Target: acyl carrier protein from Thermosynechococcus vestitus, with the sequence MNQSEILEKVKAIVADQLSVDPEKVVPEASFAEDLNADSLDSVELIMALEEEFGVEIPDEEAEKLKTVQDVLDFINNKVAA

Starting nanobody, numbered sequentially along the chain: QVQLVETGGGLVQTGGSLRLSCKASGRTDSIRTTGWFRQAPGKERDFVAKIIWIDGTTTYADSVKGRFTISRDNASNMVYLLMNNLKPEDTAVYYCAAANFPVRHSTNEVLFSYWGQGTQVTVSS

All structures and binding effects here were computed, and only experiments could confirm them.

## Variant 1: positions 30, 103 and 108

The starting nanobody served as the first template, the design to beat. With S30→I in CDR1 and V103→I and N108→D in CDR3, it ranked worse. Position 30 made no lasting target contact with either side chain, and position 103 only grazed target D16 in both. D108 lost the faint contact N108 had with target A12, while binder N100 gained a hydrogen bond to the backbone of target E51. Extra negative charge near an acidic surface may have been unfavorable, but the contacts offered no clear explanation.

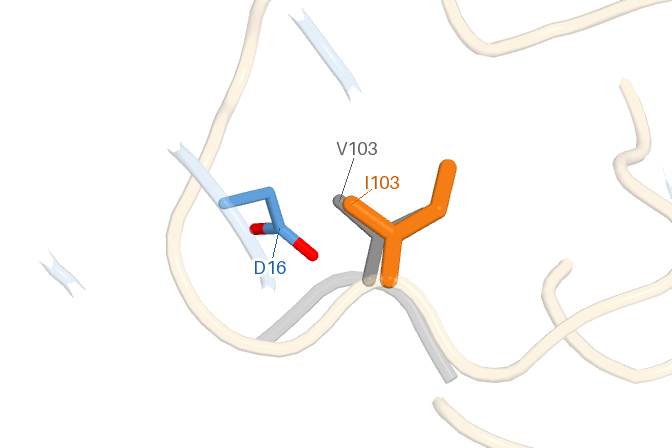
V103→I beside target D16, with the old side chain in gray, the new one in orange and the target in blue. Each close-up shows one of several predicted models, with close polar atoms joined by dashes; the discussion ignores those that don't recur across predictions.

## Variant 2: positions 106 and 111

Combining S106→A and L111→S in CDR3 gave a far poorer predicted binder. In the template, L111 lay against A12, I13 and D16 on a target helix, and S106 touched D16 and hydrogen-bonded to it through its own backbone. The variant could not be placed reliably on the target. Alanine can still make a backbone bond, so trading leucine's hydrophobic bulk for a small polar group seemed the likelier cause.

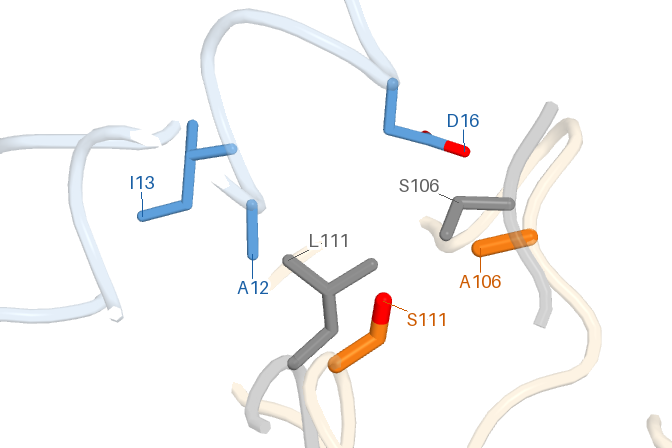
L111→S and S106→A with target A12, I13 and D16.

## Variant 3: positions 104, 105 and 113

The CDR3 swaps R104→Q, H105→N and S113→P were together expected to hurt binding. The template's R104 and H105 used their backbones to bond to target D16, H105 also rested on target D16 and S19, and S113 hydrogen-bonded to target E52. No dependable complex emerged for the variant. Losing the histidine ring or the serine hydroxyl could have mattered, as could proline's restriction of the backbone.

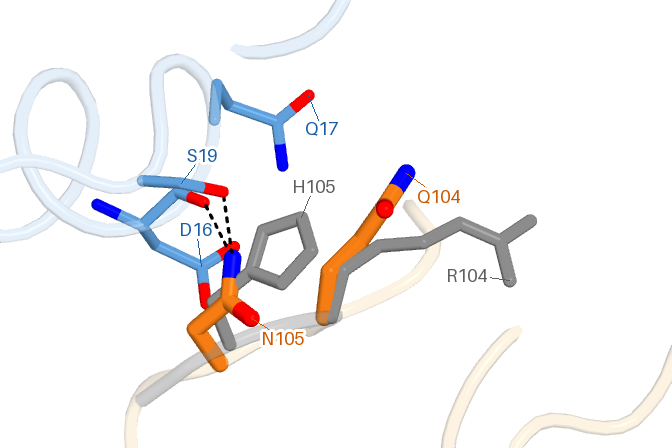
H105→N and R104→Q near target D16, Q17 and S19.

## Variant 4: positions 101 and 111

With F101→Y and L111→I, both in CDR3, the design ranked far worse. Binder F101 had nestled among target I13, A48 and E52, sharing I13 with binder L111. The variant's binding geometry was uncertain. Although both swaps were conservative, a snug hydrophobic patch might have had no room for tyrosine's hydroxyl or for isoleucine's branch near the backbone.

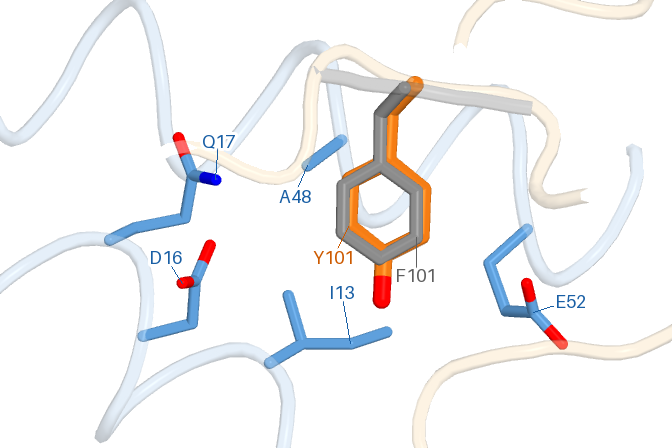
F101→Y among target I13, D16, Q17, A48 and E52.

## Variant 5: positions 103 and 108

Pairing V103→I with N108→T produced a poorer predicted binder. Before and after, binder position 103 only brushed target D16 and position 108 only brushed target A12, so the contacts did not explain the drop. V103→I was shared with variant 1, which made it a suspect, but it was never tested alone.

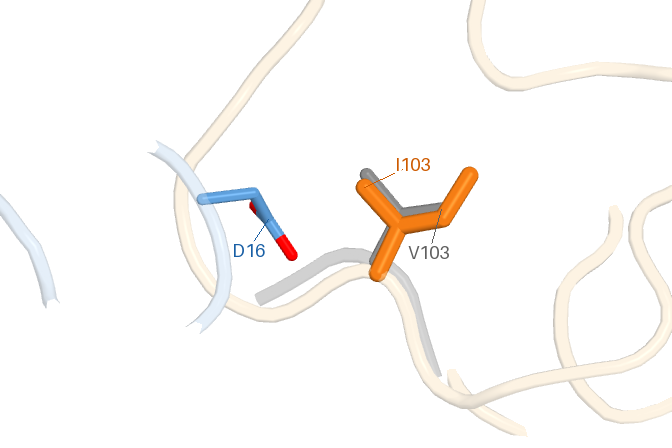
V103→I next to target D16.

## Variant 6: positions 106, 108 and 111

This variant carried S106→G, N108→T and L111→F, and it ranked far below the template. The original residues all faced the target helix bearing A12 and D16, though N108 hardly reached it. With no trustworthy structure of the new complex, the cause could only be inferred: phenylalanine may have been too bulky for the leucine site, and glycine may have loosened the loop.

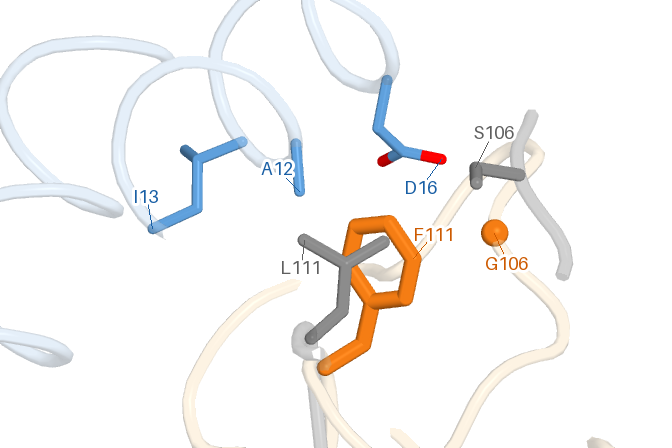
L111→F and S106→G with target A12, I13 and D16.

## Variant 7: positions 52 and 110

I52→L in CDR2, together with V110→A in CDR3, was expected to hurt binding greatly. Binder I52 had no persistent contact with the target, whereas V110 leaned on target E8 and A12. The prediction gave no firm placement for the variant. Alanine may have covered too little of that helix, although an indirect effect of I52→L on the nanobody's own structure remained possible.

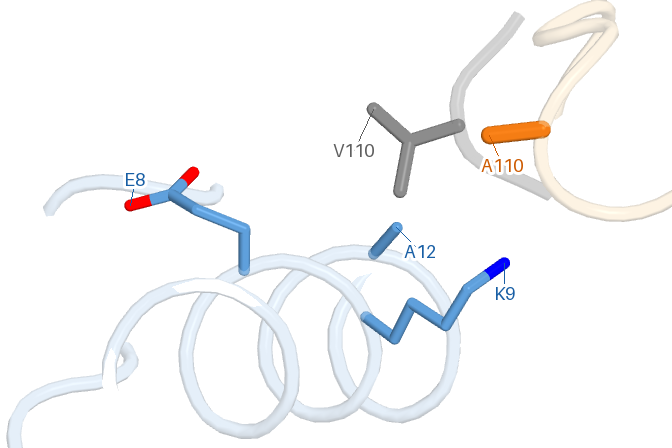
V110→A facing target E8, K9 and A12.

## Variant 8: positions 101 and 111

Making F101→L and L111→F at once yielded a much poorer predicted binder. These swaps exchanged the side chains that met at target I13, and no reliable bound arrangement resulted. Since the overall composition was unchanged, the result suggested that shape at each site mattered beyond hydrophobicity alone.

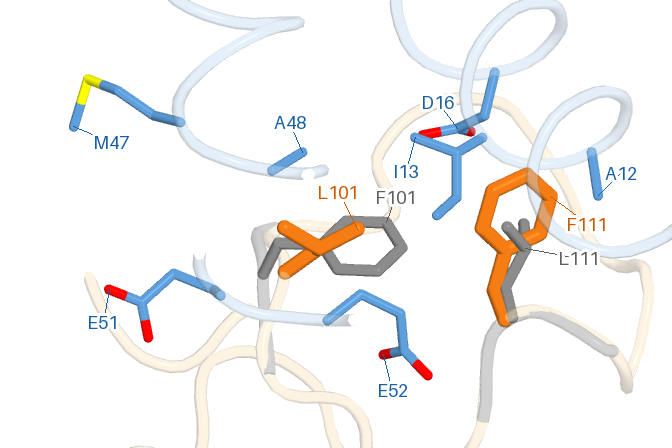
L111→F and F101→L laid onto the template's pose, with target A12, I13, D16, A48 and E52.

## Variant 9: positions 101 and 111

When F101→Y was paired with L111→V, the variant ranked far worse. Its position on the target was unresolved, as in variant 4. Valine may have fallen short of the surface that leucine covered on target A12, I13 and D16, but the tyrosine common to both variants could also have accounted for both losses.

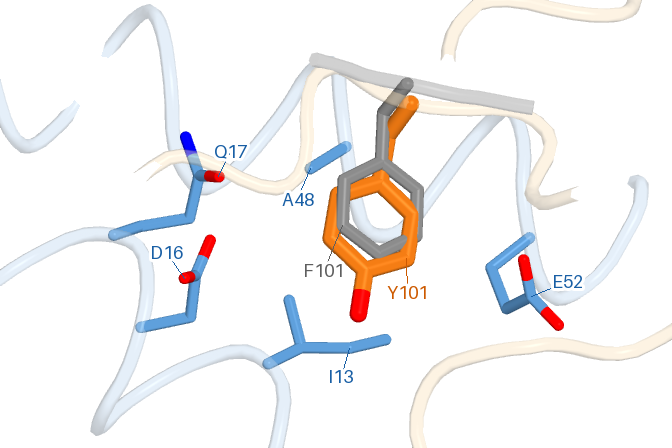
F101→Y surrounded by target I13, D16, Q17, A48 and E52.

## Variant 10: positions 100, 102 and 110

The CDR3 swaps N100→K, P102→A and V110→I were expected to help binding, and this variant became the template. K100 kept the contact with target E51 and added a hydrogen bond to the backbone of target E52. A102 preserved the backbone bond to target Q17, which evidently did not require proline. I110 lay against target E8 and K9, where valine had met E8 and A12.

Lysine's positive charge plausibly suited the neighboring glutamates, and the larger isoleucine may have fitted the aliphatic stems of E8 and K9. Because the swaps came together, none could take sole credit.

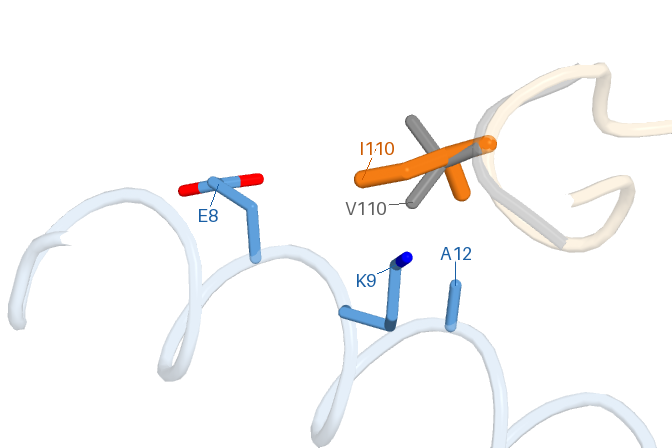
V110→I beside target E8, K9 and A12.

## Variant 11: positions 101 and 103

Adding F101→I and V103→H to the new template made it a far poorer predicted binder. The variant found no convincing position on the target. Binder V103 had only skimmed target D16, so the likelier loss was the flat F101 ring between target I13, A48 and E52, though a bulkier histidine could also have disturbed the loop.

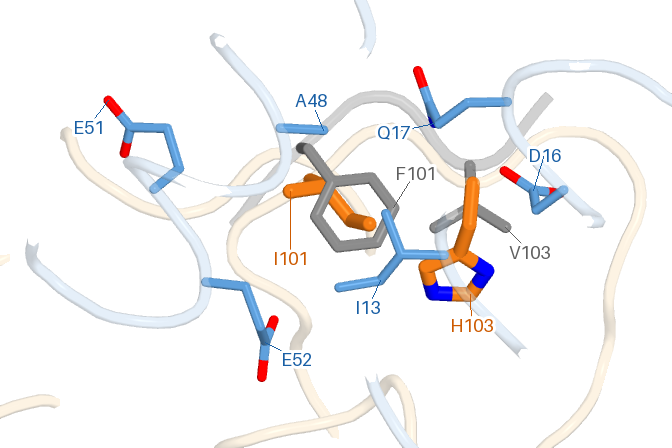
F101→I and V103→H with target I13, D16, Q17, A48 and E52.

## Variant 12: positions 100, 103 and 111

K100→H, V103→N and L111→H together ranked far worse. The complex was too uncertain for new contacts to be read. Histidine at 100 lacked lysine's reach and dependable charge beside target E51 and E52, while at 111 it would have brought a polar ring to the nonpolar target residues A12 and I13. Either change could have contributed.

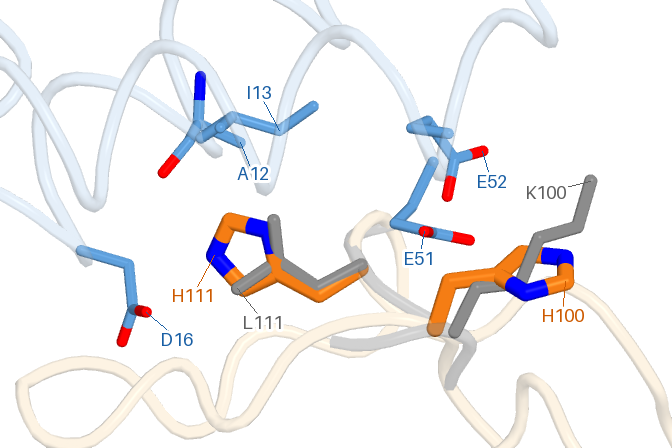
L111→H and K100→H laid onto the template's pose, with target A12, I13, D16, E51 and E52.

## Variant 13: positions 104, 106 and 111

The combination of R104→K, S106→N and L111→N was expected to hurt binding severely. Binder residues 104 and 106 had bonded to target D16 through backbone atoms, which the replacements retained, but no reliable model showed whether those bonds survived. Asparagine at 111 was the stronger suspect, being close to leucine in size but poorly suited to hydrophobic packing.

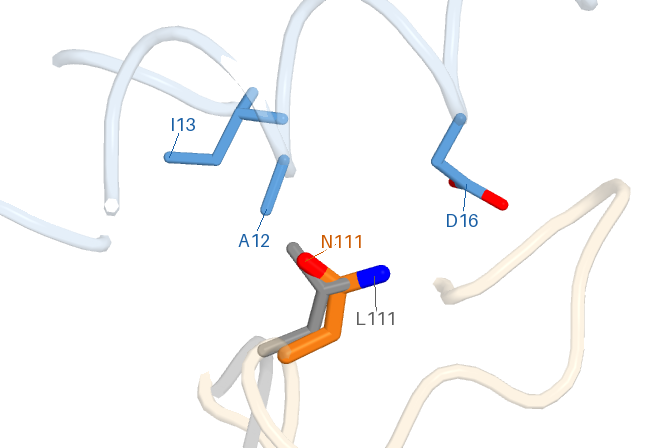
L111→N against target A12, I13 and D16.

## Variant 14: positions 101, 105 and 106

With F101→S, H105→S and S106→N, the nanobody was a much poorer predicted binder. Small serines replaced both the ring that met target I13, A48 and E52 and the ring that covered target D16 and S19. Lost packing was a reasonable explanation, though the variant had no well-defined binding mode and the part played by S106→N stayed unknown.

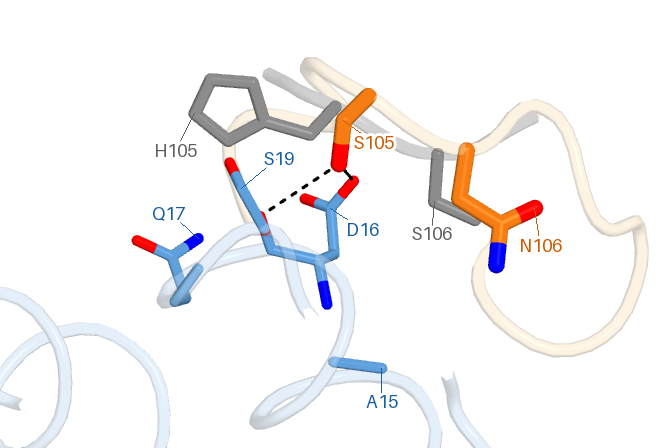
H105→S and S106→N near target A15, D16, Q17 and S19.

## Variant 15: positions 102, 110 and 113

A variant bearing A102→S, I110→L and S113→G ranked far worse. In the template, these positions engaged target Q17, the E8 and K9 pair, and E52, respectively. Their new contacts could not be established. Glycine removed a hydrogen-bonding hydroxyl and added flexibility, and leucine changed the branching against the helix, so several causes were plausible.

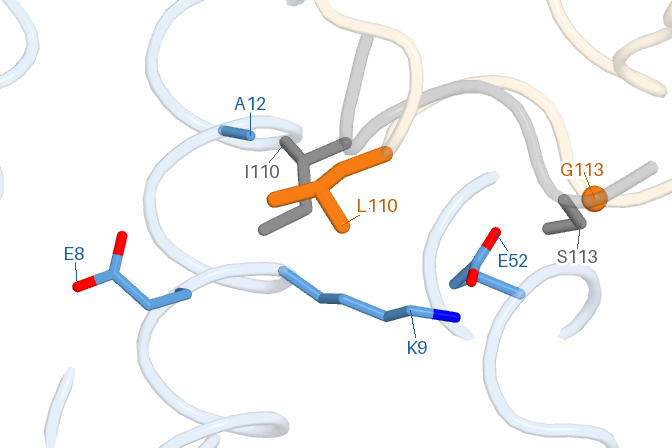
I110→L and S113→G with target E8, K9, A12 and E52.

## Variant 16: positions 105 and 110

Together, H105→D and I110→L were expected to hurt binding substantially. Aspartate would have put a negative charge where histidine rested on target D16, making repulsion a plausible cause, though the modelled complex was too doubtful to show it. I110→L had also appeared in variant 15 and may have added its own penalty.

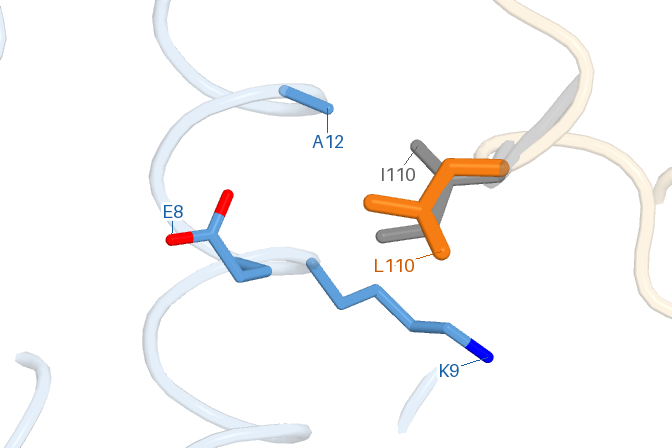
I110→L laid onto the template's pose, beside target E8, K9 and A12.

## Variant 17: positions 106 and 112

S106→K and F112→Y in CDR3 gave a better predicted binder, and both were carried into the template. K106 kept serine's packing and backbone hydrogen bond with target D16. It also lay along target A15 and hydrogen-bonded to the backbone of V20 in the adjoining target loop. Binder position 112 had no sustained target contact with either ring.

The new contacts pointed to lysine, whose long chain can pack along a surface while its amine reaches a carbonyl. An indirect contribution from Y112 could not be excluded.

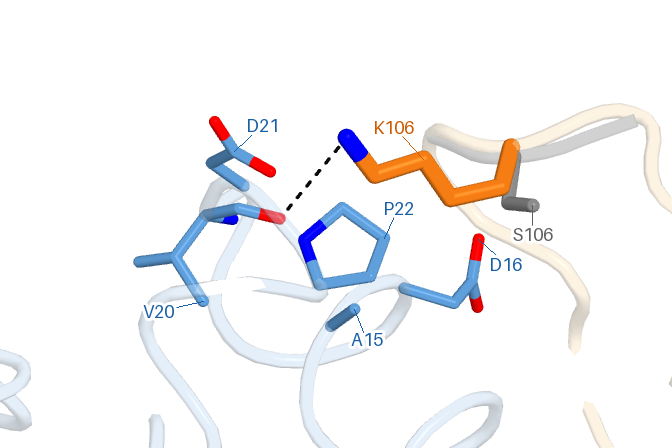
S106→K with target A15, D16, V20, D21 and P22.

## Variant 18: positions 104 and 111

Introducing R104→S and L111→F left the design ranking far below the updated template. No credible placement on the target was obtained. Serine could in principle have kept the backbone bond to target D16, although it gave up arginine's charge. Every variant containing L111→F fared badly, consistent with crowding at target A12 and I13.

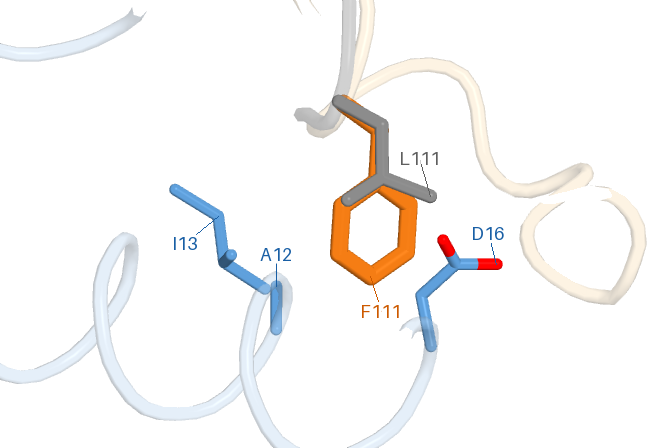
L111→F laid onto the template's pose, against target A12, I13 and D16.

## The resulting design and the target's preferences

Variant 17 was the best overall. It carried N100→K, P102→A, S106→K, V110→I and F112→Y, ranked far better than the starting nanobody, and had a confidently predicted interface.

Final sequence: QVQLVETGGGLVQTGGSLRLSCKASGRTDSIRTTGWFRQAPGKERDFVAKIIWIDGTTTYADSVKGRFTISRDNASNMVYLLMNNLKPEDTAVYYCAAAKFAVRHKTNEILYSYWGQGTQVTVSS

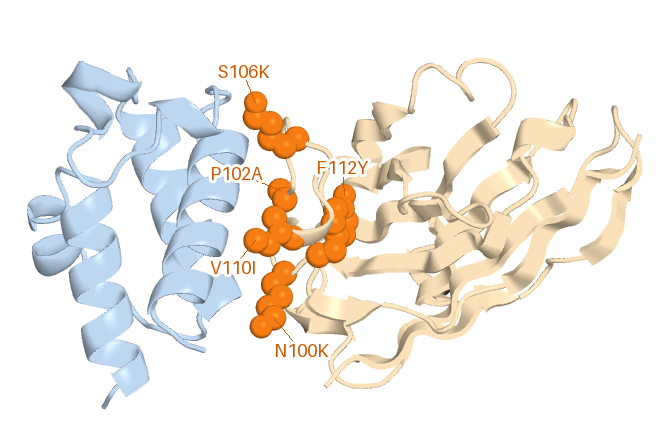
The whole final complex, with the target in pale blue, the binder in pale orange and the side chains that differ from the start as orange spheres.

CDR3 carried the modelled interface. At its center, the predictions favored phenylalanine at 101, against target I13, A48 and E52, and leucine at 111, against target A12, I13 and D16. Every variant that altered either ranked far worse, even with conservative replacements, although each included more than one swap.

Around that core, the favored designs kept backbone hydrogen bonds from binder residue 102 to target Q17 and from residues 104 to 106 to target D16. They also retained binder R104, the H105 ring over target D16 and S19, and S113 bonded to target E52. Gains came with lysines at 100 and 106, which reached the target backbone at E52 and V20, and with isoleucine at 110 beside target E8 and K9.

The predictions disfavored combinations that added aspartate at 105 or 108, put alanine or leucine at 110, introduced glycine at 106 or 113 or proline at 113, or replaced V103. Overall, they favored a binder that preserved the F101 and L111 pair and the loop's backbone bonds, with long, positively charged side chains at the edges of this acidic site.